The target was a bacterial ASCH domain-containing protein, with this sequence: MPGRRDRRPPSSPATRPEGPADPRRRRSALFALMFYSPLVADQLRHRRKTVTIRLGDKTGKYRKGMIIPVLVGQRFGPREHIFDAVIDKVEVKPLADLSPREIQHDNSELRHLDEFIEFLRRLYNRDIDEDDVATVIHFSEIRRS

Its binding site combined exposed strands and a neighbouring loop, with a hydrophobic patch bordered by basic side chains. The starting design was an 81-residue helical minibinder with a long N-terminal loop: QEDDDSGVLGLNLSPAEARQFSINLFKEAKRLLAKMKDKRLARRYERNIRDMYDYYMSRREYALAGNSLNSYAYILRQYLQ

The two are predicted to dock like this:
Amino acid sequence: MPGRRDRRPPSSPATRPEGPADPRRRRSALFALMFYSPLVADQLRHRRKTVTIRLGDKTGKYRKGMIIPVLVGQRFGPREHIFDAVIDKVEVKPLADLSPREIQHDNSELRHLDEFIEFLRRLYNRDIDEDDVATVIHFSEIRRS
Amino acid sequence: QEDDDSGVLGLNLSPAEARQFSINLFKEAKRLLAKMKDKRLARRYERNIRDMYDYYMSRREYALAGNSLNSYAYILRQYLQ
């Protein structure tokens, strides 16, 4: 039998932390930033990729201040842990509002919105246009000493 | 139901991945605590974090440990701004 309390202690008197017991959280699941492309893996290993742009509203999964593992590999195969990241910013907006810099930091081979939308159309085999909503996730590597 | 990010997916972690990530998060929390100027507050947080971590990890509640550690890391980072 555990000899410890089941309750999570409060983190500070003036601030309510986000925790797994918060009823507004969708689930207690942990999420990763998972990537399948060898090009994207190379960009991550060289620290050129600092943004990931996801279709839809992903604010239920990813929030500013989260620490999240960055993994590369295959959907049903082995995964490699590249680094752990802190999420610096999460922004939901139409694809039309993406800046060239955000696009380039998501994929250094791309610079313009029309290239990015064509890339997404090929990747997902879906009719995607600039009015579709995306979540822009800015992240940085957490250094280990 | 959650959207499938099939091209650039964020995936839920396996139990082994969640365990390792929570171990890494605990190391990060200790690093942040060591940087706090208010050493009495840091010791109070350290005790709470250690008690919570030991409890969840011993019960193999790795997702709960990780999510709790993420909440503490967010709070601790605010003290270092």
């Amino acid at each position: 039998m555990p000899g410890r309390r089941d309750r999570r202690p409060p983190s500070s008197p003036a601030t309510r932390p986000e925790g797994p017991a918060d009823p507004r959280r969708r689930r207690s699941a942990l999420f990763a930033l998972m990537f399948y492309s060898p090009l994207v893996a190379d960009q991550l290993r060289h620290r050129r990729k600092t943004v990931t742009i996801r279709l839809g509203d992903k604010t239920g999964k990813y929030r500013k201040g989260m620490i999240i593992p960055v993994l590369v590999g295959q959907r049903f195969g082995p995964r490699e842990h590249i680094f752990d990241a802190v999420i610096d910013k999460v922004e939901v907006k139409p694809l039309a509002d993406l800046s060239p810099r955000e696009i380039q930091h998501d994929n250094s081979e791309l610079r313009h919105l029309d290239e990015f939308i064509e890339f997404l159309r090929r990747l997902y085999n879906r009719d995607i246009d600039e009015d579709d909503v995306a979540t822009v996730i800015h992240f940085s590597e957490i250094r280990r000493s | 139901q959650e959207d499938d990010d099939s091209g650039v997916l964020g995936l839920n972690l396996s139990p082994a991945e969640a365990r390792q990530f929570s171990i890494n998060l605990f190391k990060e929390a200790k690093r942040l605590l060591a940087k706090m100027k208010d050493k009495r507050l840091a010791r109070r947080y350290e005790r709470n974090i250690r008690d919570m971590y030991d409890y969840y990890m011993s019960r193999r509640e790795y997702a709960l440990a990780g999510n709790s550690l993420n909440s503490y890391a967010y709070i601790l980072r605010q003290y270092l701004q």

All structures and binding effects were model predictions, and experiments might show otherwise. Each trial was compared with the parent, the best design up to that point.

At the outset, the binder's Leu13 and Phe21 covered the target's Leu30 and Pro69, while its Phe21, Leu25 and Asn70 gathered around the target's Ile67. The binder's Glu17 and three N-terminal aspartates formed salt bridges with basic target residues.

The first trial, N12M in the N-terminal loop, was expected to give a stronger binder. Asparagine had only grazed the target, whereas methionine lay against its Ala29 and Phe31 and made a backbone hydrogen bond with its Arg79. The binder also repositioned, its Gly10 bonding to Arg79 and its Leu13 reaching Phe31. A flexible nonpolar side chain plausibly suited this surface, although the neighbours' new contacts may have contributed. This variant became the parent.

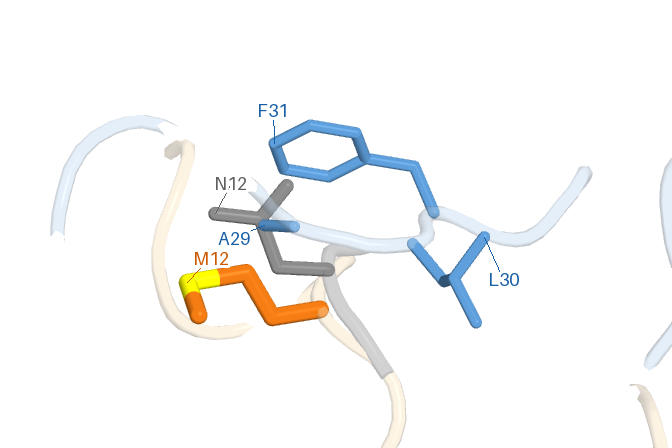
N12M beside the target's Ala29, Leu30 and Phe31, with the old side chain gray, the new one orange and target residues blue. Throughout, dashed lines are the polar contacts of just the one model drawn; the text counts only contacts that most of the models share.

With L13K, one position along, a much weaker binder was expected. Leucine had nestled among the target's Leu30, Phe31, Ala32 and Pro69 and shared a main-chain hydrogen bond with Leu30; lysine merely brushed the target's Arg79. The loop slipped in register, with the binder's Met12 taking over the bond to Leu30 and its Gly10 replacing Leu11 opposite Ala32. The hydrophobic patch probably could not accommodate a charge, and the edit was dropped.

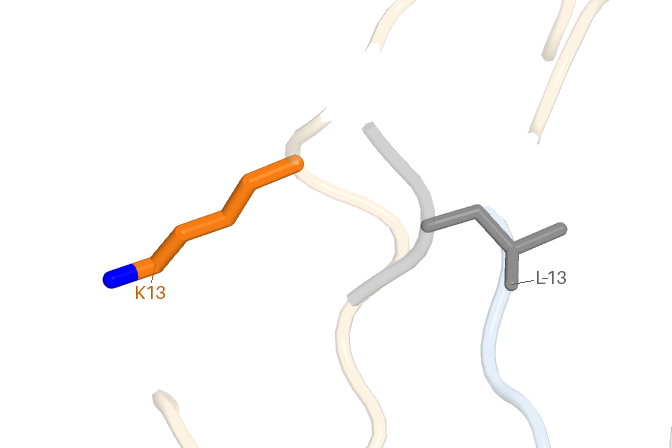
L13K, with the old binder overlaid on the new pose and no target residue close enough to draw.

E17L, in the first helix, was expected to weaken binding greatly and was discarded. Glutamate had formed a salt bridge with the target's Arg79, which leucine could not do. The variant could not be placed reliably on the target, so the role of that lost pairing remained an inference.

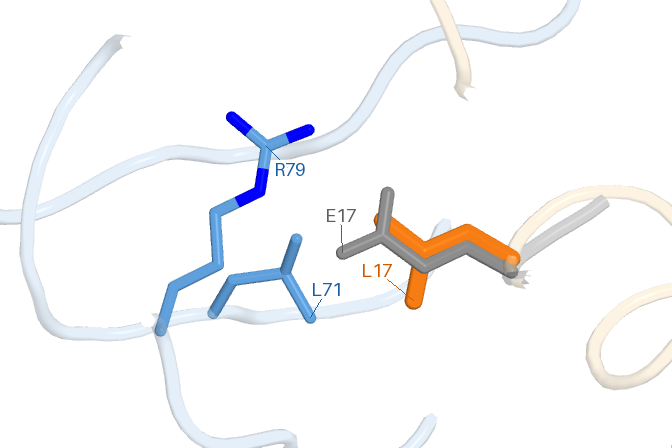
E17L overlaid on the earlier design's pose, with the target's Leu71 and Arg79.

The loop edit L11D yielded a design expected to be a stronger binder. Aspartate kept leucine's main-chain hydrogen bond with the target's Ala32 and its contact with Met34, and added a salt bridge to the target's Lys61. The gain probably came from acquiring a charged partner while preserving the backbone pairing. The parent now carried L11D/N12M.

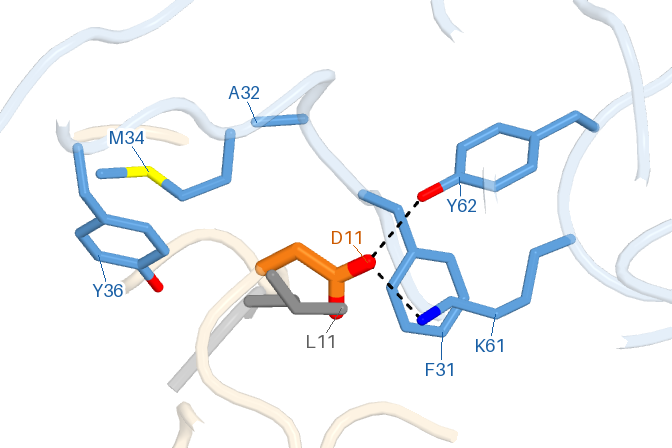
L11D among the target's Phe31, Ala32, Met34, Tyr36, Lys61 and Tyr62.

D5E, nearer the N-terminus, left the expected binding about unchanged. The binder's Asp5 had no persistent target contact in this parent, and the longer glutamate found none either. The binder moved and its Asp3 paired with the target's Arg54, without evident benefit, so the parent was retained.

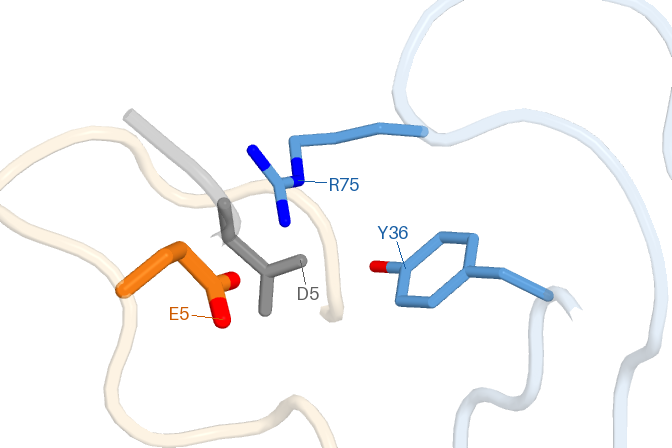
D5E with the target's Tyr36 and Arg75.

At the tip of the chain, Q1E was expected to bind much as the parent did and was not kept. Glutamine had skimmed the target's Tyr124, while glutamate made no lasting contact. Elsewhere, the binder's Leu9 met the target's Phe76. The terminus was probably too loosely held for an added charge to matter.

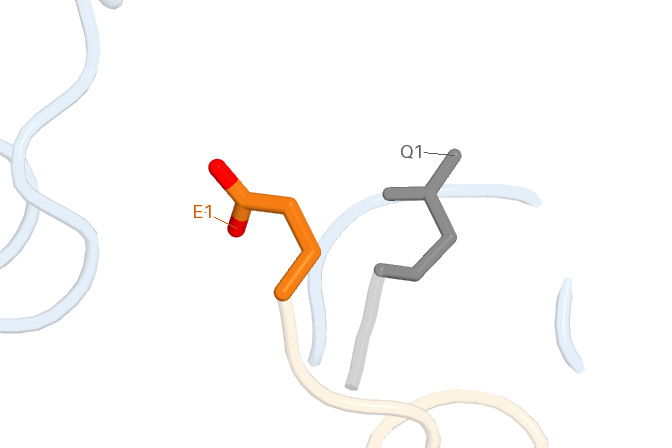
Q1E, with the old binder superimposed on the new pose and no target residue within drawing range.

A18F, in the first helix, produced what was expected to be a far weaker binder. Alanine had lightly touched the target's Leu30, and phenylalanine pressed against both Ala29 and Leu30. As the binder shifted, its Leu13 lost the target's Phe31 and Ala32, and its Ala63 lost Ser28. New contacts, from the binder's Leu9 to Phe76 and its Glu28 to Arg144, did not compensate. The ring seemed to wedge apart an already close fit, and the edit was rejected.

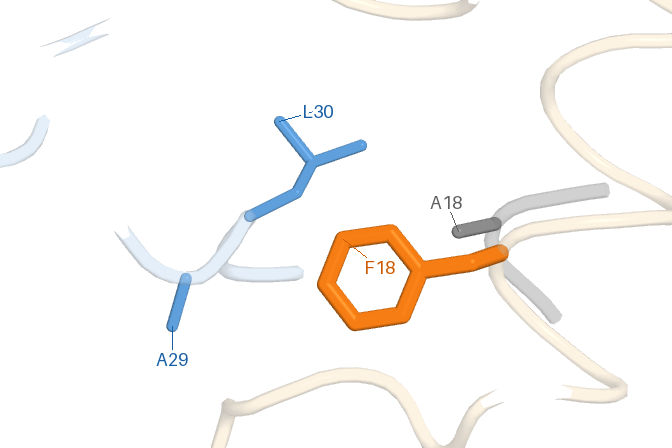
A18F next to the target's Ala29 and Leu30.

Shortening a side chain in the third helix with L64A made little difference to expected binding. Leucine had made only glancing contact with the target's Glu18, Arg25 and Ser28. Alanine gave this up and the binder resettled, suggesting that those contacts contributed little. The parent stayed the same.

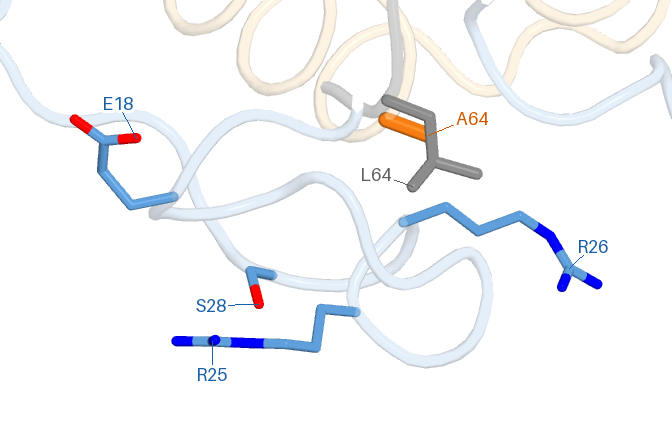
L64A with the target's Glu18, Arg25, Arg26 and Ser28.

The charge reversal E17K, in the first helix, was expected to make a weaker binder and was set aside. The salt bridge with the target's Arg79 gave way to a hydrogen bond from lysine to that residue's backbone. The binder's Met12 also lost its bond to Arg79, and its Leu13 parted from the target's Ala32. Lysine's remaining polar link may explain why it cost less than leucine, but both results pointed to a preference for an acid.

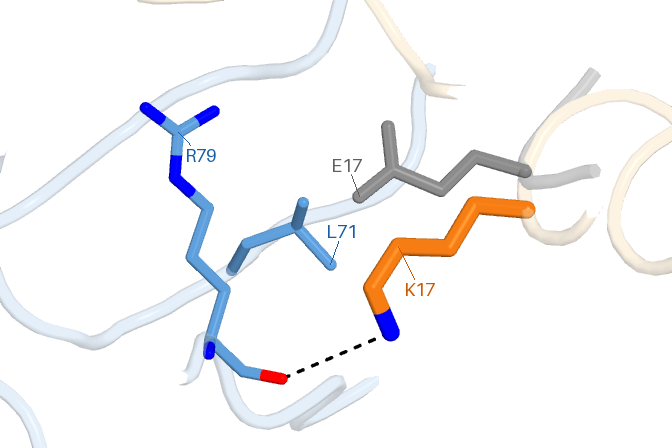
E17K near the target's Leu71 and Arg79.

L64M gave a design expected to bind about as well as the parent, which it did not replace. Methionine traded leucine's faint contacts for an equally faint one with the target's Arg27, and a change in placement brought the binder's Ser71 against the target's Pro17. As with alanine, this third-helix position appeared peripheral.

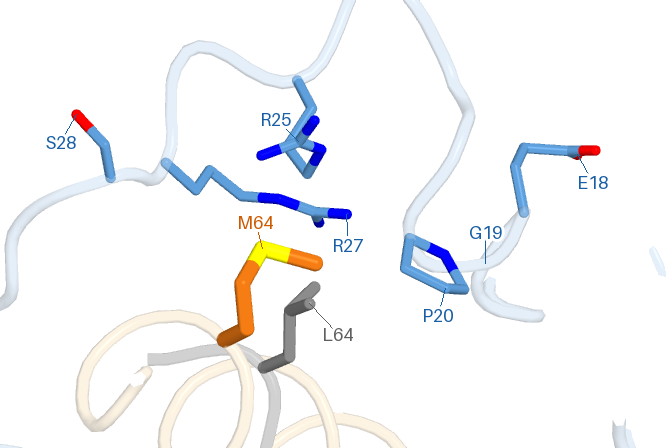
L64M with the target's Glu18, Gly19, Pro20, Arg25, Arg27 and Ser28.

The reversion M12N was expected to leave binding roughly level. Asparagine lost methionine's packing against the target's Ala29 and Phe31 but kept the backbone hydrogen bond with Arg79. Methionine's earlier advantage therefore did not reappear in this background, perhaps because the binder's Asp11 now helped hold the loop. Met12 remained in the parent.

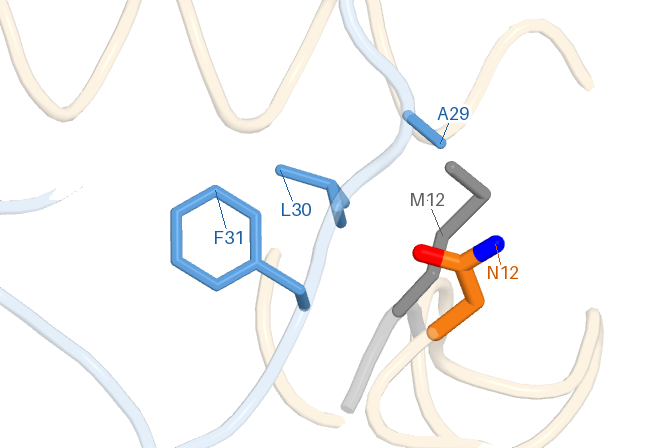
M12N beside the target's Ala29, Leu30 and Phe31.

In the second helix, M52Y brought no appreciable change in expected binding and was not adopted. Methionine had no consistent partner, while tyrosine, with the binder repositioned, just reached the target's Pro10, Ser12, Pro13 and Arg16. Such light contact with a proline-rich, probably mobile stretch seemed to offer little.

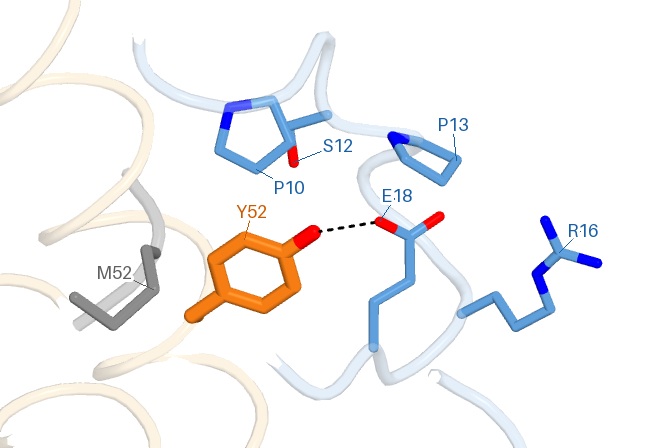
M52Y with the target's Pro10, Ser12, Pro13, Arg16 and Glu18.

Y55W, a turn further along, was expected to be neither a stronger nor a weaker binder. Tyrosine had not engaged the target steadily, whereas tryptophan lay along its Arg7, Arg8, Pro9 and Pro10. The binder's first three residues also met the target's Tyr36, Phe35 and Arg54, respectively. The contacts did not explain the lack of gain, though ordering flexible ends can offset added packing. The edit was not carried forward.

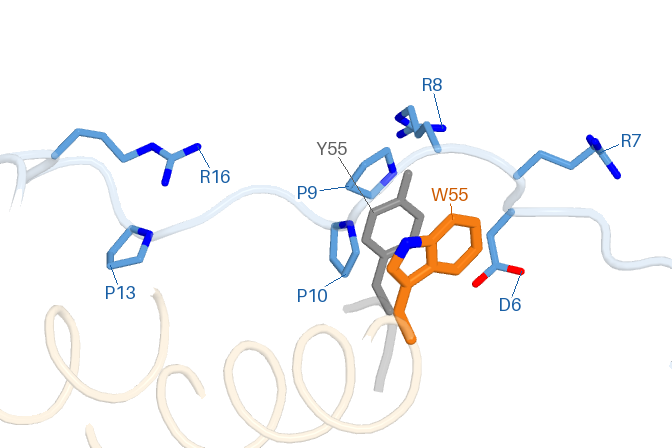
Y55W alongside the target's Asp6, Arg7, Arg8, Pro9, Pro10, Pro13 and Arg16.

For E61V, in the loop before the third helix, expected binding was similar to the parent's. Neither side chain held on to the target, which probably made the lost charge unimportant. The binder adjusted and its Asp3 touched the target's Arg54, but the parent stood.

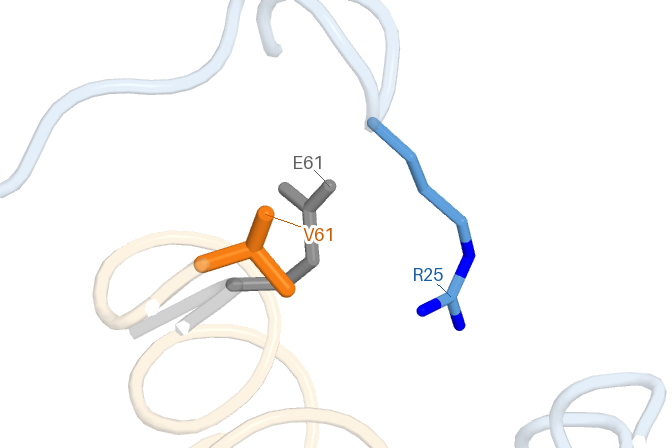
E61V with the target's Arg25.

N70E, in the third helix, was expected to be a much weaker binder and was abandoned. Like asparagine, glutamate contacted the target's Ile67 and hydrogen-bonded to its backbone. However, the binder moved, and its Arg77 lost both its contact with Ile67 and a hydrogen bond to the backbone of the target's Gly65. New links from the binder's Glu28 to Ile142 and its Asn67 to Ala29 did not make up for this. A longer, charged side chain probably fitted poorly against this strand.

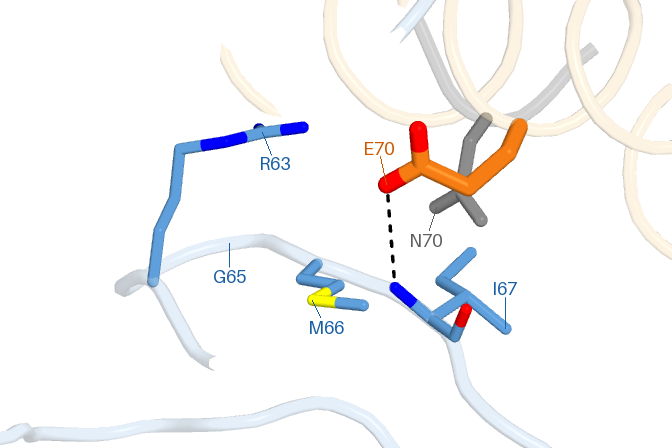
N70E with the target's Arg63, Gly65, Met66 and Ile67.

D51E, in the second helix, had essentially no effect on expected binding and was not retained. Neither acid made a stable target contact, so the extra methylene presumably had nothing to act on.

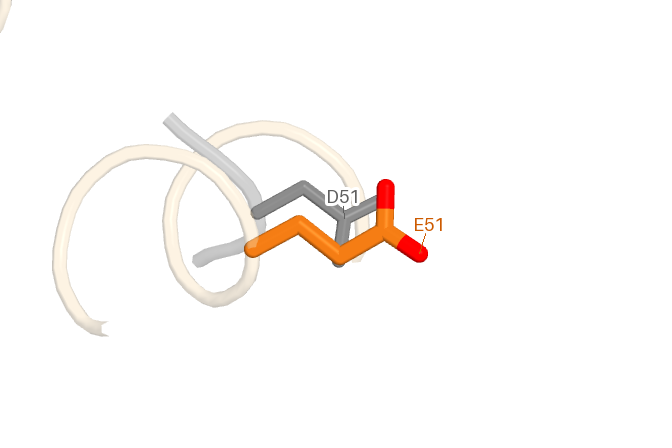
D51E, with no target residue near enough to be shown.

The best design overall was L11D/N12M, which had a confidently modelled interface and was expected to be a much stronger binder than the starting design: QEDDDSGVLGDMLSPAEARQFSINLFKEAKRLLAKMKDKRLARRYERNIRDMYDYYMSRREYALAGNSLNSYAYILRQYLQ

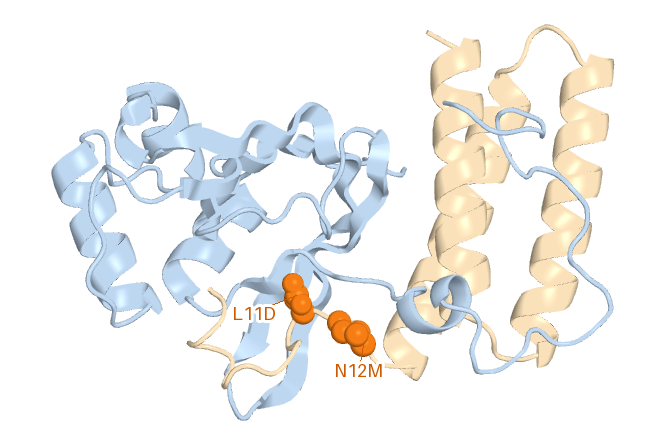
The final complex, with the target pale blue, the binder pale orange and the side chains changed by L11D/N12M as orange spheres.

The predictions favored a binder loop paired by main-chain hydrogen bonds with the target's Leu30 and Ala32, carrying an acid at position 11 for the target's Lys61 and a hydrophobic leucine at 13. Methionine suited position 12, although asparagine did about as well once Asp11 was present. In the helices, they favored glutamate at 17 for the target's Arg79, a small residue at 18 and neutral asparagine at 70. The binder's Phe21, Leu25, Ala63, Tyr74 and Arg77 completed the interface but were not varied. The changes to avoid were a positive charge at 13, loss of the acid at 17, bulk at 18 and a longer acidic side chain at 70, while edits at 1, 5, 51, 52, 55, 61 and 64 offered no predicted gain.